Researcher: How does the starting nanobody (VHH) sit on its target, a DUF4288 domain-containing protein from Pseudomonas?

Target: MNWYAAHIVMQIVLTGRNDVIAWENVVLLHAPNDEDAYSKADAIGHLSEGDSGGTMEWDGSPARMVYRGTRRLASISSPSDVNNNPSDGCEVTYMQLEFDNEEALKGFMNGDGRANLLE

Starting design: QVQLVESGGGSAQPGGSLRLSCAVSGSILNPNYVGWFRQAPGKQRELVARIYVADGDSNYADSVKGRFTISRDNGWNTVYLQSNSLKPEDSAVYYCNVGLGSRGSKHTLGYWGQGTQVTVSS

Here is the predicted structure of the unmutated complex.
Amino acid sequence: MNWYAAHIVMQIVLTGRNDVIAWENVVLLHAPNDEDAYSKADAIGHLSEGDSGGTMEWDGSPARMVYRGTRRLASISSPSDVNNNPSDGCEVTYMQLEFDNEEALKGFMNGDGRANLLE
Amino acid sequence: QVQLVESGGGSAQPGGSLRLSCAVSGSILNPNYVGWFRQAPGKQRELVARIYVADGDSNYADSVKGRFTISRDNGWNTVYLQSNSLKPEDSAVYYCNVGLGSRGSKHTLGYWGQGTQVTVSS
Repeated sequence: MNWYAAHIVMQIVLTGRNDVIAWENVVLLHAPNDEDAYSKADAIGHLSEGDSGGTMEWDGSPARMVYRGTRRLASISSPSDVNNNPSDGCEVTYMQLEFDNEEALKGFMNGDGRANLLE
Repeated sequence: QVQLVESGGGSAQPGGSLRLSCAVSGSILNPNYVGWFRQAPGKQRELVARIYVADGDSNYADSVKGRFTISRDNGWNTVYLQSNSLKPEDSAVYYCNVGLGSRGSKHTLGYWGQGTQVTVSS
């Protein structure tokens, strides 16, 4: 059995709006191999779809969750643990980001701005 | 599919009690809190009580502090609101709610139940 971080992408679809809003949820999975981990991630994504009988809301507006896919599956290793279980300080996942300049990076660090996702 | 179903509403006398329940089903990603909101006719929906998933911290509206108690089971299957010392101003439709995301988020995303009526008469 191996530990994975699965990047599950759910779009928040708003009726009559042009905004494209998505959440990338990182979920810890235990599976025997990559294929089974992807299958678990897909199952979670599909089970999380919907609008709760028309009652889901984003900022008061009707919304629904749509599973768009598992964007990335990252293997987690904890070599210092005899059972290879995640422990304090273990890297779970990462994102590679590109910025136009250092000011854009500073803006991002303060919760504002845009980045190009490389990976 | 995620679904929230409220029960336990009804009529009460002033000073009485009601216990509201919310059955939660489905797979919920990134839950932040579970809670209860209420809406009286002509008013906006207002927070009554919530429990944050990460640390179990609870918040109550000032108007219900000391009278209402929110709780849940360990499995996320049921959320309760014990409503004591009821007043006519507590009359409203009570909604169960699961909020998603992180504490302090600028946006609200969540699931709502269909509501259960609470009526406190004199």

Modeller: The structures and outcomes here are all computed, with nothing measured at the bench. Numbering runs sequentially along each chain, without an antibody scheme.

The binder's CDR3 lies along a target strand, with Thr108 and Gly110 pairing backbone to backbone with the target's Asp59 and Glu57. Binder residues Leu100, His107, Leu109 and Tyr111 cover a largely hydrophobic surface that includes the target's Trp23, Met56 and Trp58. In CDR1, Ser27 and Leu29 meet the target helix bearing Ile44, Leu47 and Ser48. The framework contributes too, including a salt bridge from Arg45 to the target's Glu57.

Researcher: What does Leu29 to Thr do in the binder's CDR1?

Modeller: The candidate ranks about level with the start, so Leu stays. Leucine rests against the target's Met10, Asn25, Ile44 and Ser48, whereas threonine makes a hydrogen bond to Ser48. That bond may offset the lost packing.

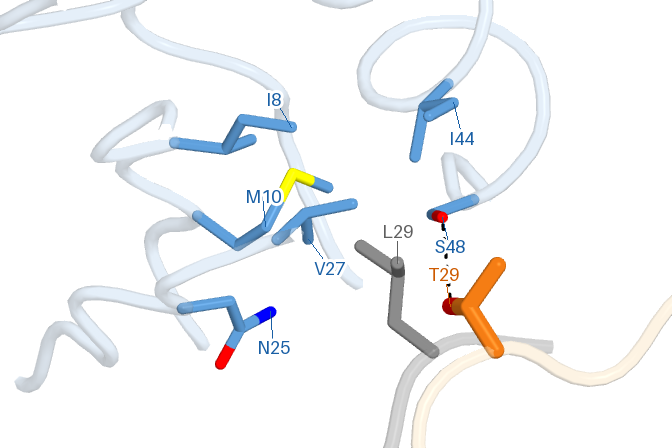
Leu29 to Thr near the target's Met10, Asn25, Ile44 and Ser48, with the old side chain gray, the new one orange and target residues blue. These views use one predicted model apiece and draw its polar contacts as dashes; the text goes by what most predictions agree on, which may be fewer bonds.

Researcher: And Tyr111 to Arg, in CDR3?

Modeller: That is a large predicted loss. The tyrosine ring lies against the target's Ser52 and Met56, and with arginine the binder has no reliable placement. A flexible, charged chain is probably a poor cover for methionine.

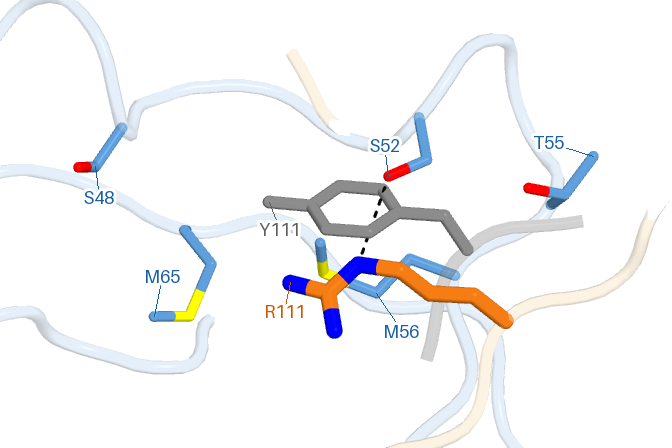
Tyr111 to Arg, with the target's Ser52 and Met56.

Researcher: How about Thr108 to Glu in the same loop?

Modeller: It scores much the same and is not kept. Threonine's side-chain hydrogen bond to the target's Asp59 goes, but the backbone bonds remain, suggesting that they matter more.

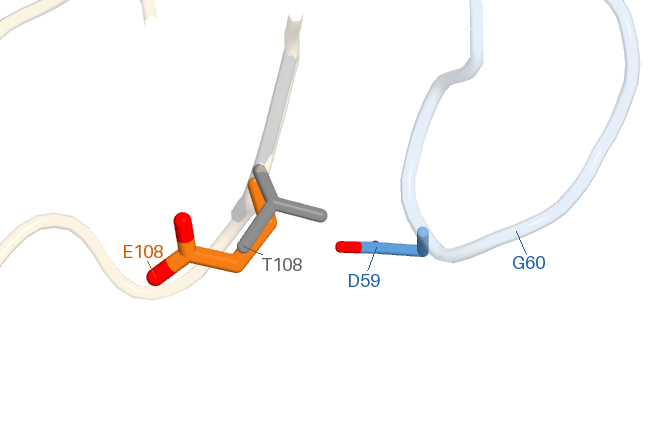
Thr108 to Glu beside the target's Asp59 and Gly60.

Researcher: What happens with Tyr111 to Lys?

Modeller: It is predicted to bind worse than the start. The ring's contacts with the target's Ser52 and Met56 again give way to an uncertain binding position. Both positive side chains seem ill suited to this patch, though no trustworthy structure shows why.

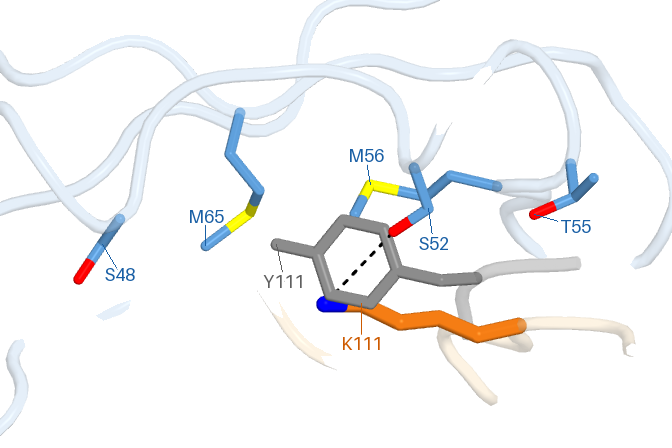
Tyr111 to Lys, with the target's Ser52 and Met56.

Researcher: Back in CDR1, what about Ser27 to Thr?

Modeller: This candidate outperforms the start in silico and becomes the best design so far. Threonine keeps serine's contact with the target's Leu47, and its backbone now hydrogen bonds to the target's Ser48. The added methyl may help seat the loop against the helix.

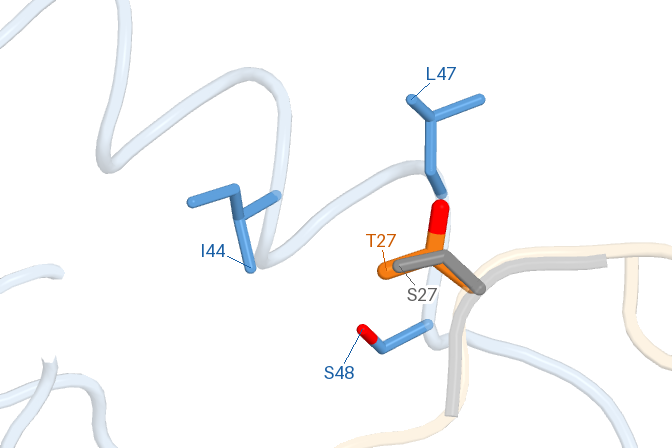
Ser27 to Thr beside the target's Ile44, Leu47 and Ser48.

Researcher: With Thr27 in place, how does Leu29 to Ser fare?

Modeller: It scores below the best design so far. Serine trades leucine's packing for a hydrogen bond to the target's Ser48, and the binder's Thr27 loses its own bond there. A new salt bridge from the binder's Lys106 to the target's Asp112 evidently does not compensate. Threonine's extra methyl may be why it was tolerated earlier.

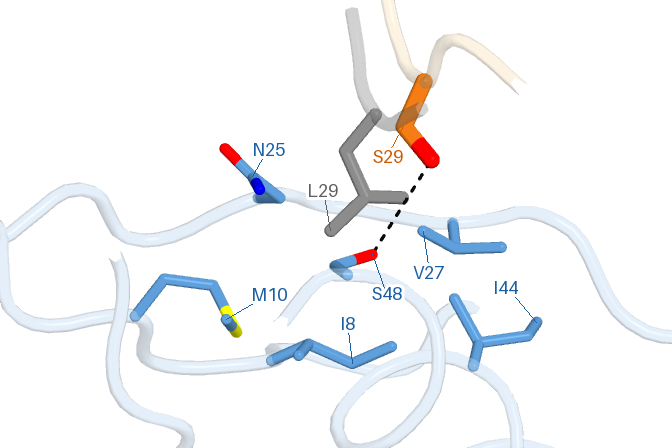
Leu29 to Ser near the target's Met10, Asn25, Ile44 and Ser48.

Researcher: What does Thr108 to Gly do?

Modeller: It ranks lower. Like glutamate, glycine retains the backbone bonds to the target's Asp59 and drops the side-chain bond, so contacts alone do not explain the difference. Glycine's flexibility may make this stretch harder to hold in an extended shape.

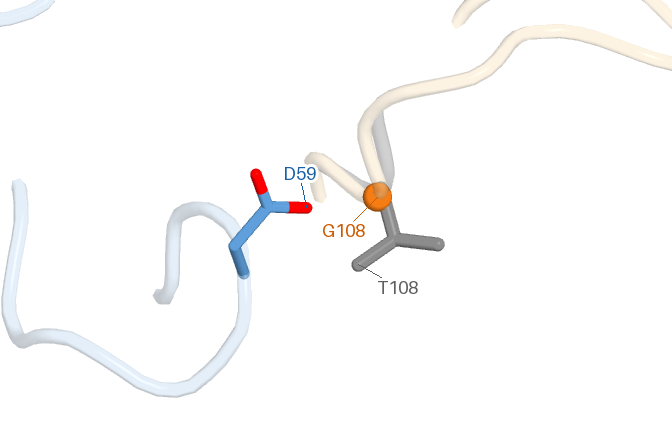
Thr108 to Gly beside the target's Asp59.

Researcher: And Leu100 to Ile, also in CDR3?

Modeller: The result is a predicted loss. Both side chains lie against the target's Trp23, so the contacts offer no clear cause. Isoleucine branches closer to the backbone and may fit the ring less comfortably.

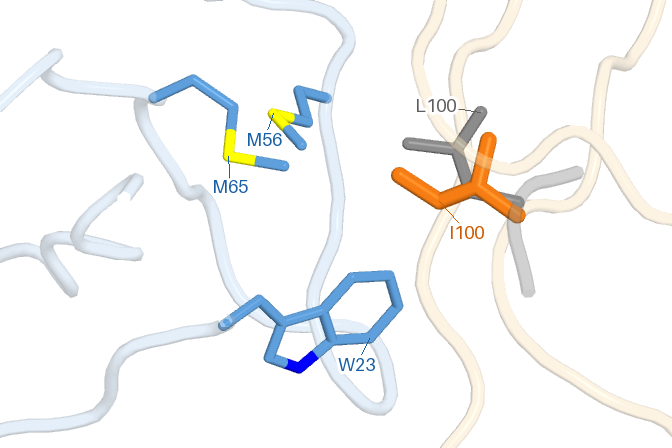
Leu100 to Ile near the target's Trp23, Met56 and Met65.

Researcher: Next door, what about Gly101 to Trp?

Modeller: It underperforms the best design so far in silico. Glycine only grazes the target's Trp23, and the big ring does no more. New hydrogen bonds form elsewhere, but the binder's Leu29 leaves the target's Met10 and its Tyr111 leaves the target's Ser52. The bulk seems to disturb existing packing without adding its own.

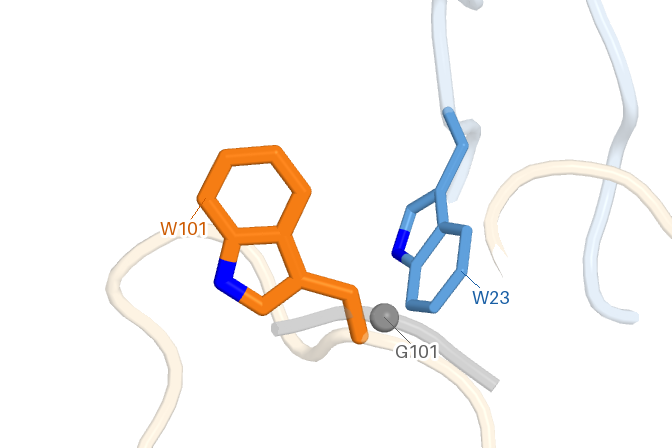
Gly101 to Trp near the target's Trp23.

Researcher: How does Leu29 to Phe compare?

Modeller: It is predicted to bind worse. Phenylalanine keeps leucine's partners and also reaches the target's Ile8, Trp23 and Val27, while the binder's Thr108 loses its side-chain bond to the target's Asp59. Touching more residues need not mean fitting better, and the ring may push the binder slightly out of position.

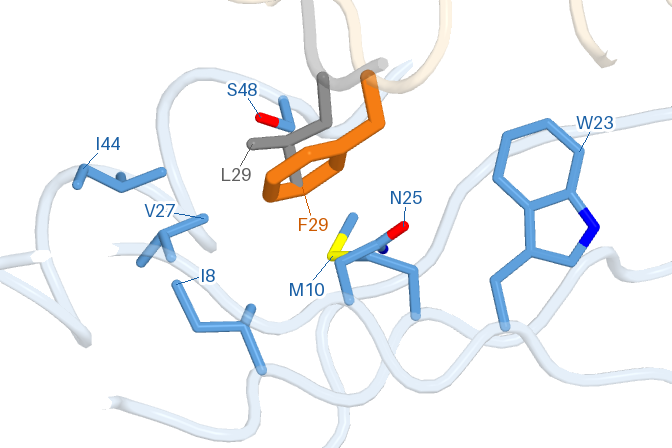
Leu29 to Phe among the target's Ile8, Met10, Trp23, Asn25, Val27, Ile44 and Ser48.

Researcher: What comes of Gly110 to Lys in CDR3?

Modeller: There is no clear change in rank, so Gly stays. Lysine preserves the backbone pairing with the target's Glu57 but forms no salt bridge to it. The binder's Trp112 gains a hydrogen bond to that glutamate while Arg45 loses its bridge, which may roughly cancel.

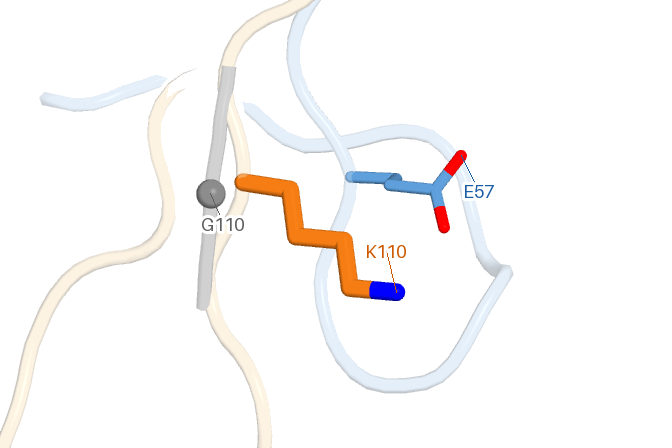
Gly110 to Lys beside the target's Glu57.

Researcher: And Leu109 to Met?

Modeller: It scores about even with the best design so far, which keeps Leu. Leucine nestles among the target's Ile12, Trp23, Met56 and Trp58, and methionine meets all of these plus Met65. Either flexible hydrophobic chain appears to suit the pocket.

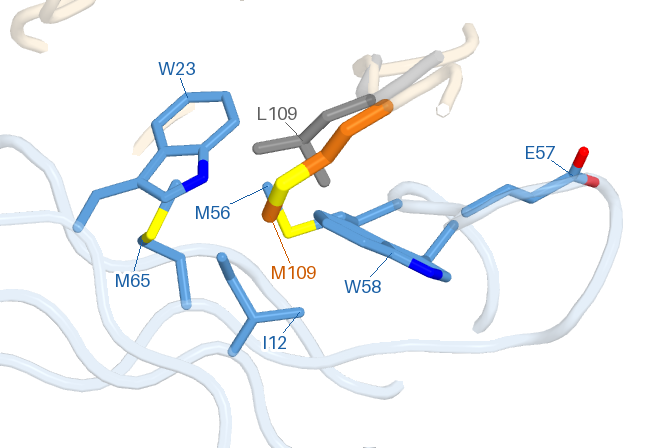
Leu109 to Met among the target's Ile12, Trp23, Met56, Trp58 and Met65.

Researcher: What about Thr27 to Phe in CDR1?

Modeller: This is a large predicted gain, and the candidate becomes the best design so far. Position 27 gives up its backbone bond to the target's Ser48, but the ring now covers the target's Ile44 as well as Leu47. Burying those hydrophobic helix residues is the likely benefit. The loop also resettles: its Asn30 hydrogen bonds to the target's Asn25, and its Leu29 leaves the target's Met10 and Ser48.

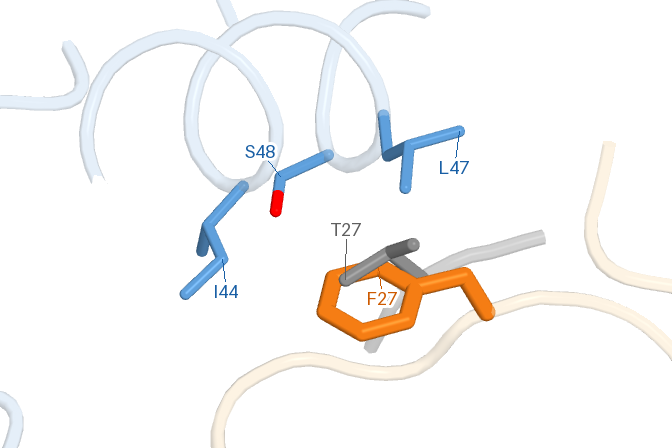
Thr27 to Phe beside the target's Ile44, Leu47 and Ser48.

Researcher: With Phe27 carried forward, how does Leu109 to His do?

Modeller: It ranks far lower. Histidine still touches the target's Trp58, and it packs against Asp59 and bonds to its backbone, but leucine's contacts with Ile12, Trp23 and Met56 vanish. Contacts shift as far away as the binder's N-terminus. The polar ring apparently cannot fill this hydrophobic pocket as leucine or methionine does.

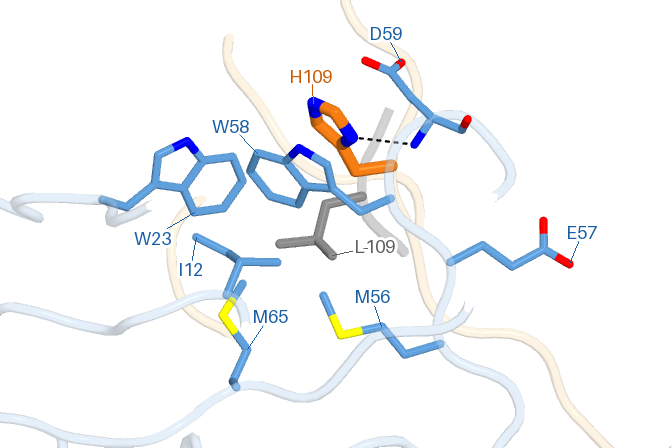
Leu109 to His near the target's Ile12, Trp23, Met56, Trp58 and Asp59.

Researcher: And Gly101 to Tyr?

Modeller: That scores far below the best design so far. Tyrosine, like glycine, hardly meets the target's Trp23. Meanwhile the binder's Val2, Asn30 and Trp112 lose hydrogen bonds to the target's Ser52, Asn25 and Thr55, respectively, and the binder's N-terminus finds new partners. Both aromatic substitutions suggest that the loop needs glycine's small size or backbone freedom here.

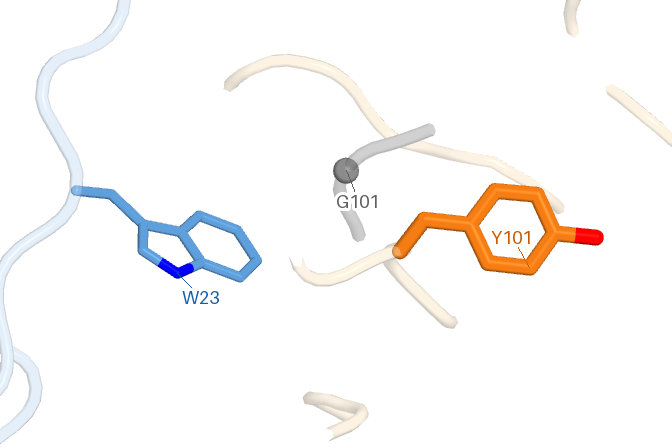
Gly101 to Tyr near the target's Trp23.

Researcher: What is the effect of Leu100 to Ala?

Modeller: It underperforms in silico. Alanine still touches the target's Trp23, though a methyl can cover less of the ring. The binder's Leu29 shifts from the target's Ile44 toward Met10 and Ser48, and the binder's Asn30 loses its hydrogen bond. Taken with isoleucine, this suggests that both leucine's size and its shape matter.

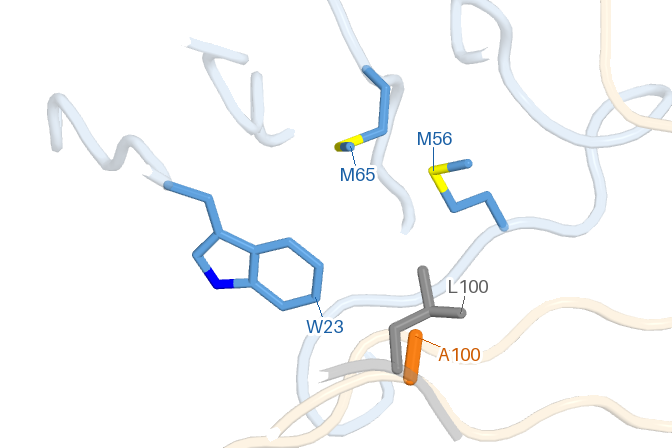
Leu100 to Ala near the target's Trp23, Met56 and Met65.

Researcher: How about Asn30 to Asp in CDR1?

Modeller: The candidate is predicted to bind much worse. Asparagine hydrogen bonds to the target's Asn25, while aspartate holds no stable contact, and the binder's Phe27 and Leu29 lose packing against the helix. Aspartate lacks the amide's hydrogen bond donor and brings a charge to an acidic target; either could unseat the loop.

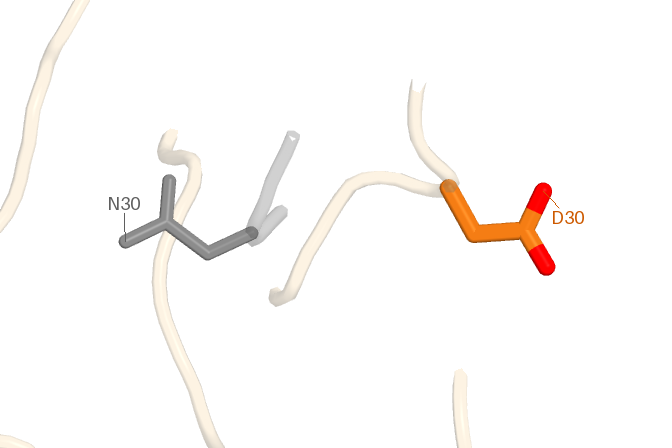
Asn30 to Asp, with the old binder laid onto the new pose and no target residue close enough to draw.

Researcher: And Leu29 to Asp?

Modeller: It brings a large predicted loss. Leucine sits against the target's Asn25 and Ile44, whereas aspartate only brushes them and Ser48. The neighbouring Asn30 loses its hydrogen bond too, although the binder's Lys106 gains a salt bridge to the target's Asp112. Burying a carboxylate beside isoleucine is probably too costly.

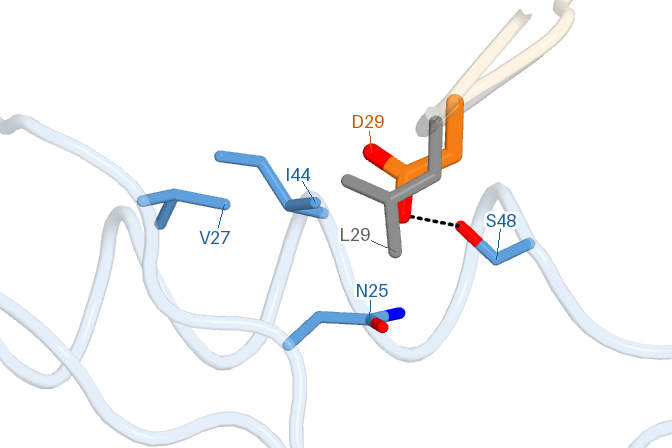
Leu29 to Asp near the target's Asn25, Val27, Ile44 and Ser48.

Researcher: Which design comes out best overall?

Modeller: The one whose only difference from the start is Ser27 to Phe, reached by way of threonine. It ranks far higher than the start, and its predicted interface is moderately confident.

Final design: QVQLVESGGGSAQPGGSLRLSCAVSGFILNPNYVGWFRQAPGKQRELVARIYVADGDSNYADSVKGRFTISRDNGWNTVYLQSNSLKPEDSAVYYCNVGLGSRGSKHTLGYWGQGTQVTVSS

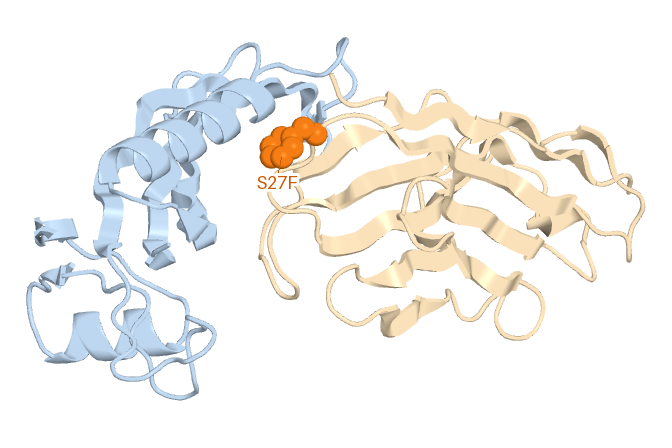
The final complex, with the target pale blue, the binder pale orange and the changed side chain, Phe27, as orange spheres.

Researcher: So what does this target want from a binder?

Modeller: In CDR1, the predictions favor a large hydrophobic side chain at position 27, with Phe covering the target's Ile44 and Leu47. Beside it they favor a medium-sized, uncharged residue at 29, Leu or possibly Thr, and Asn at 30 to bond with the target's Asn25.

In CDR3, they favor Leu100 against the target's Trp23, Leu or Met at 109 in the hydrophobic pocket, and Tyr111 over the target's Met56. Binder positions 108 and 110 seem to work mainly through backbone pairing with the target's Asp59 and Glu57, and they tolerate Glu and Lys, respectively, without gain.

They argue against Asp at 29 or 30, Ser or Phe at 29, Ile or Ala at 100, aromatic bulk in place of Gly101, Gly at 108, His at 109 and a positive charge at 111.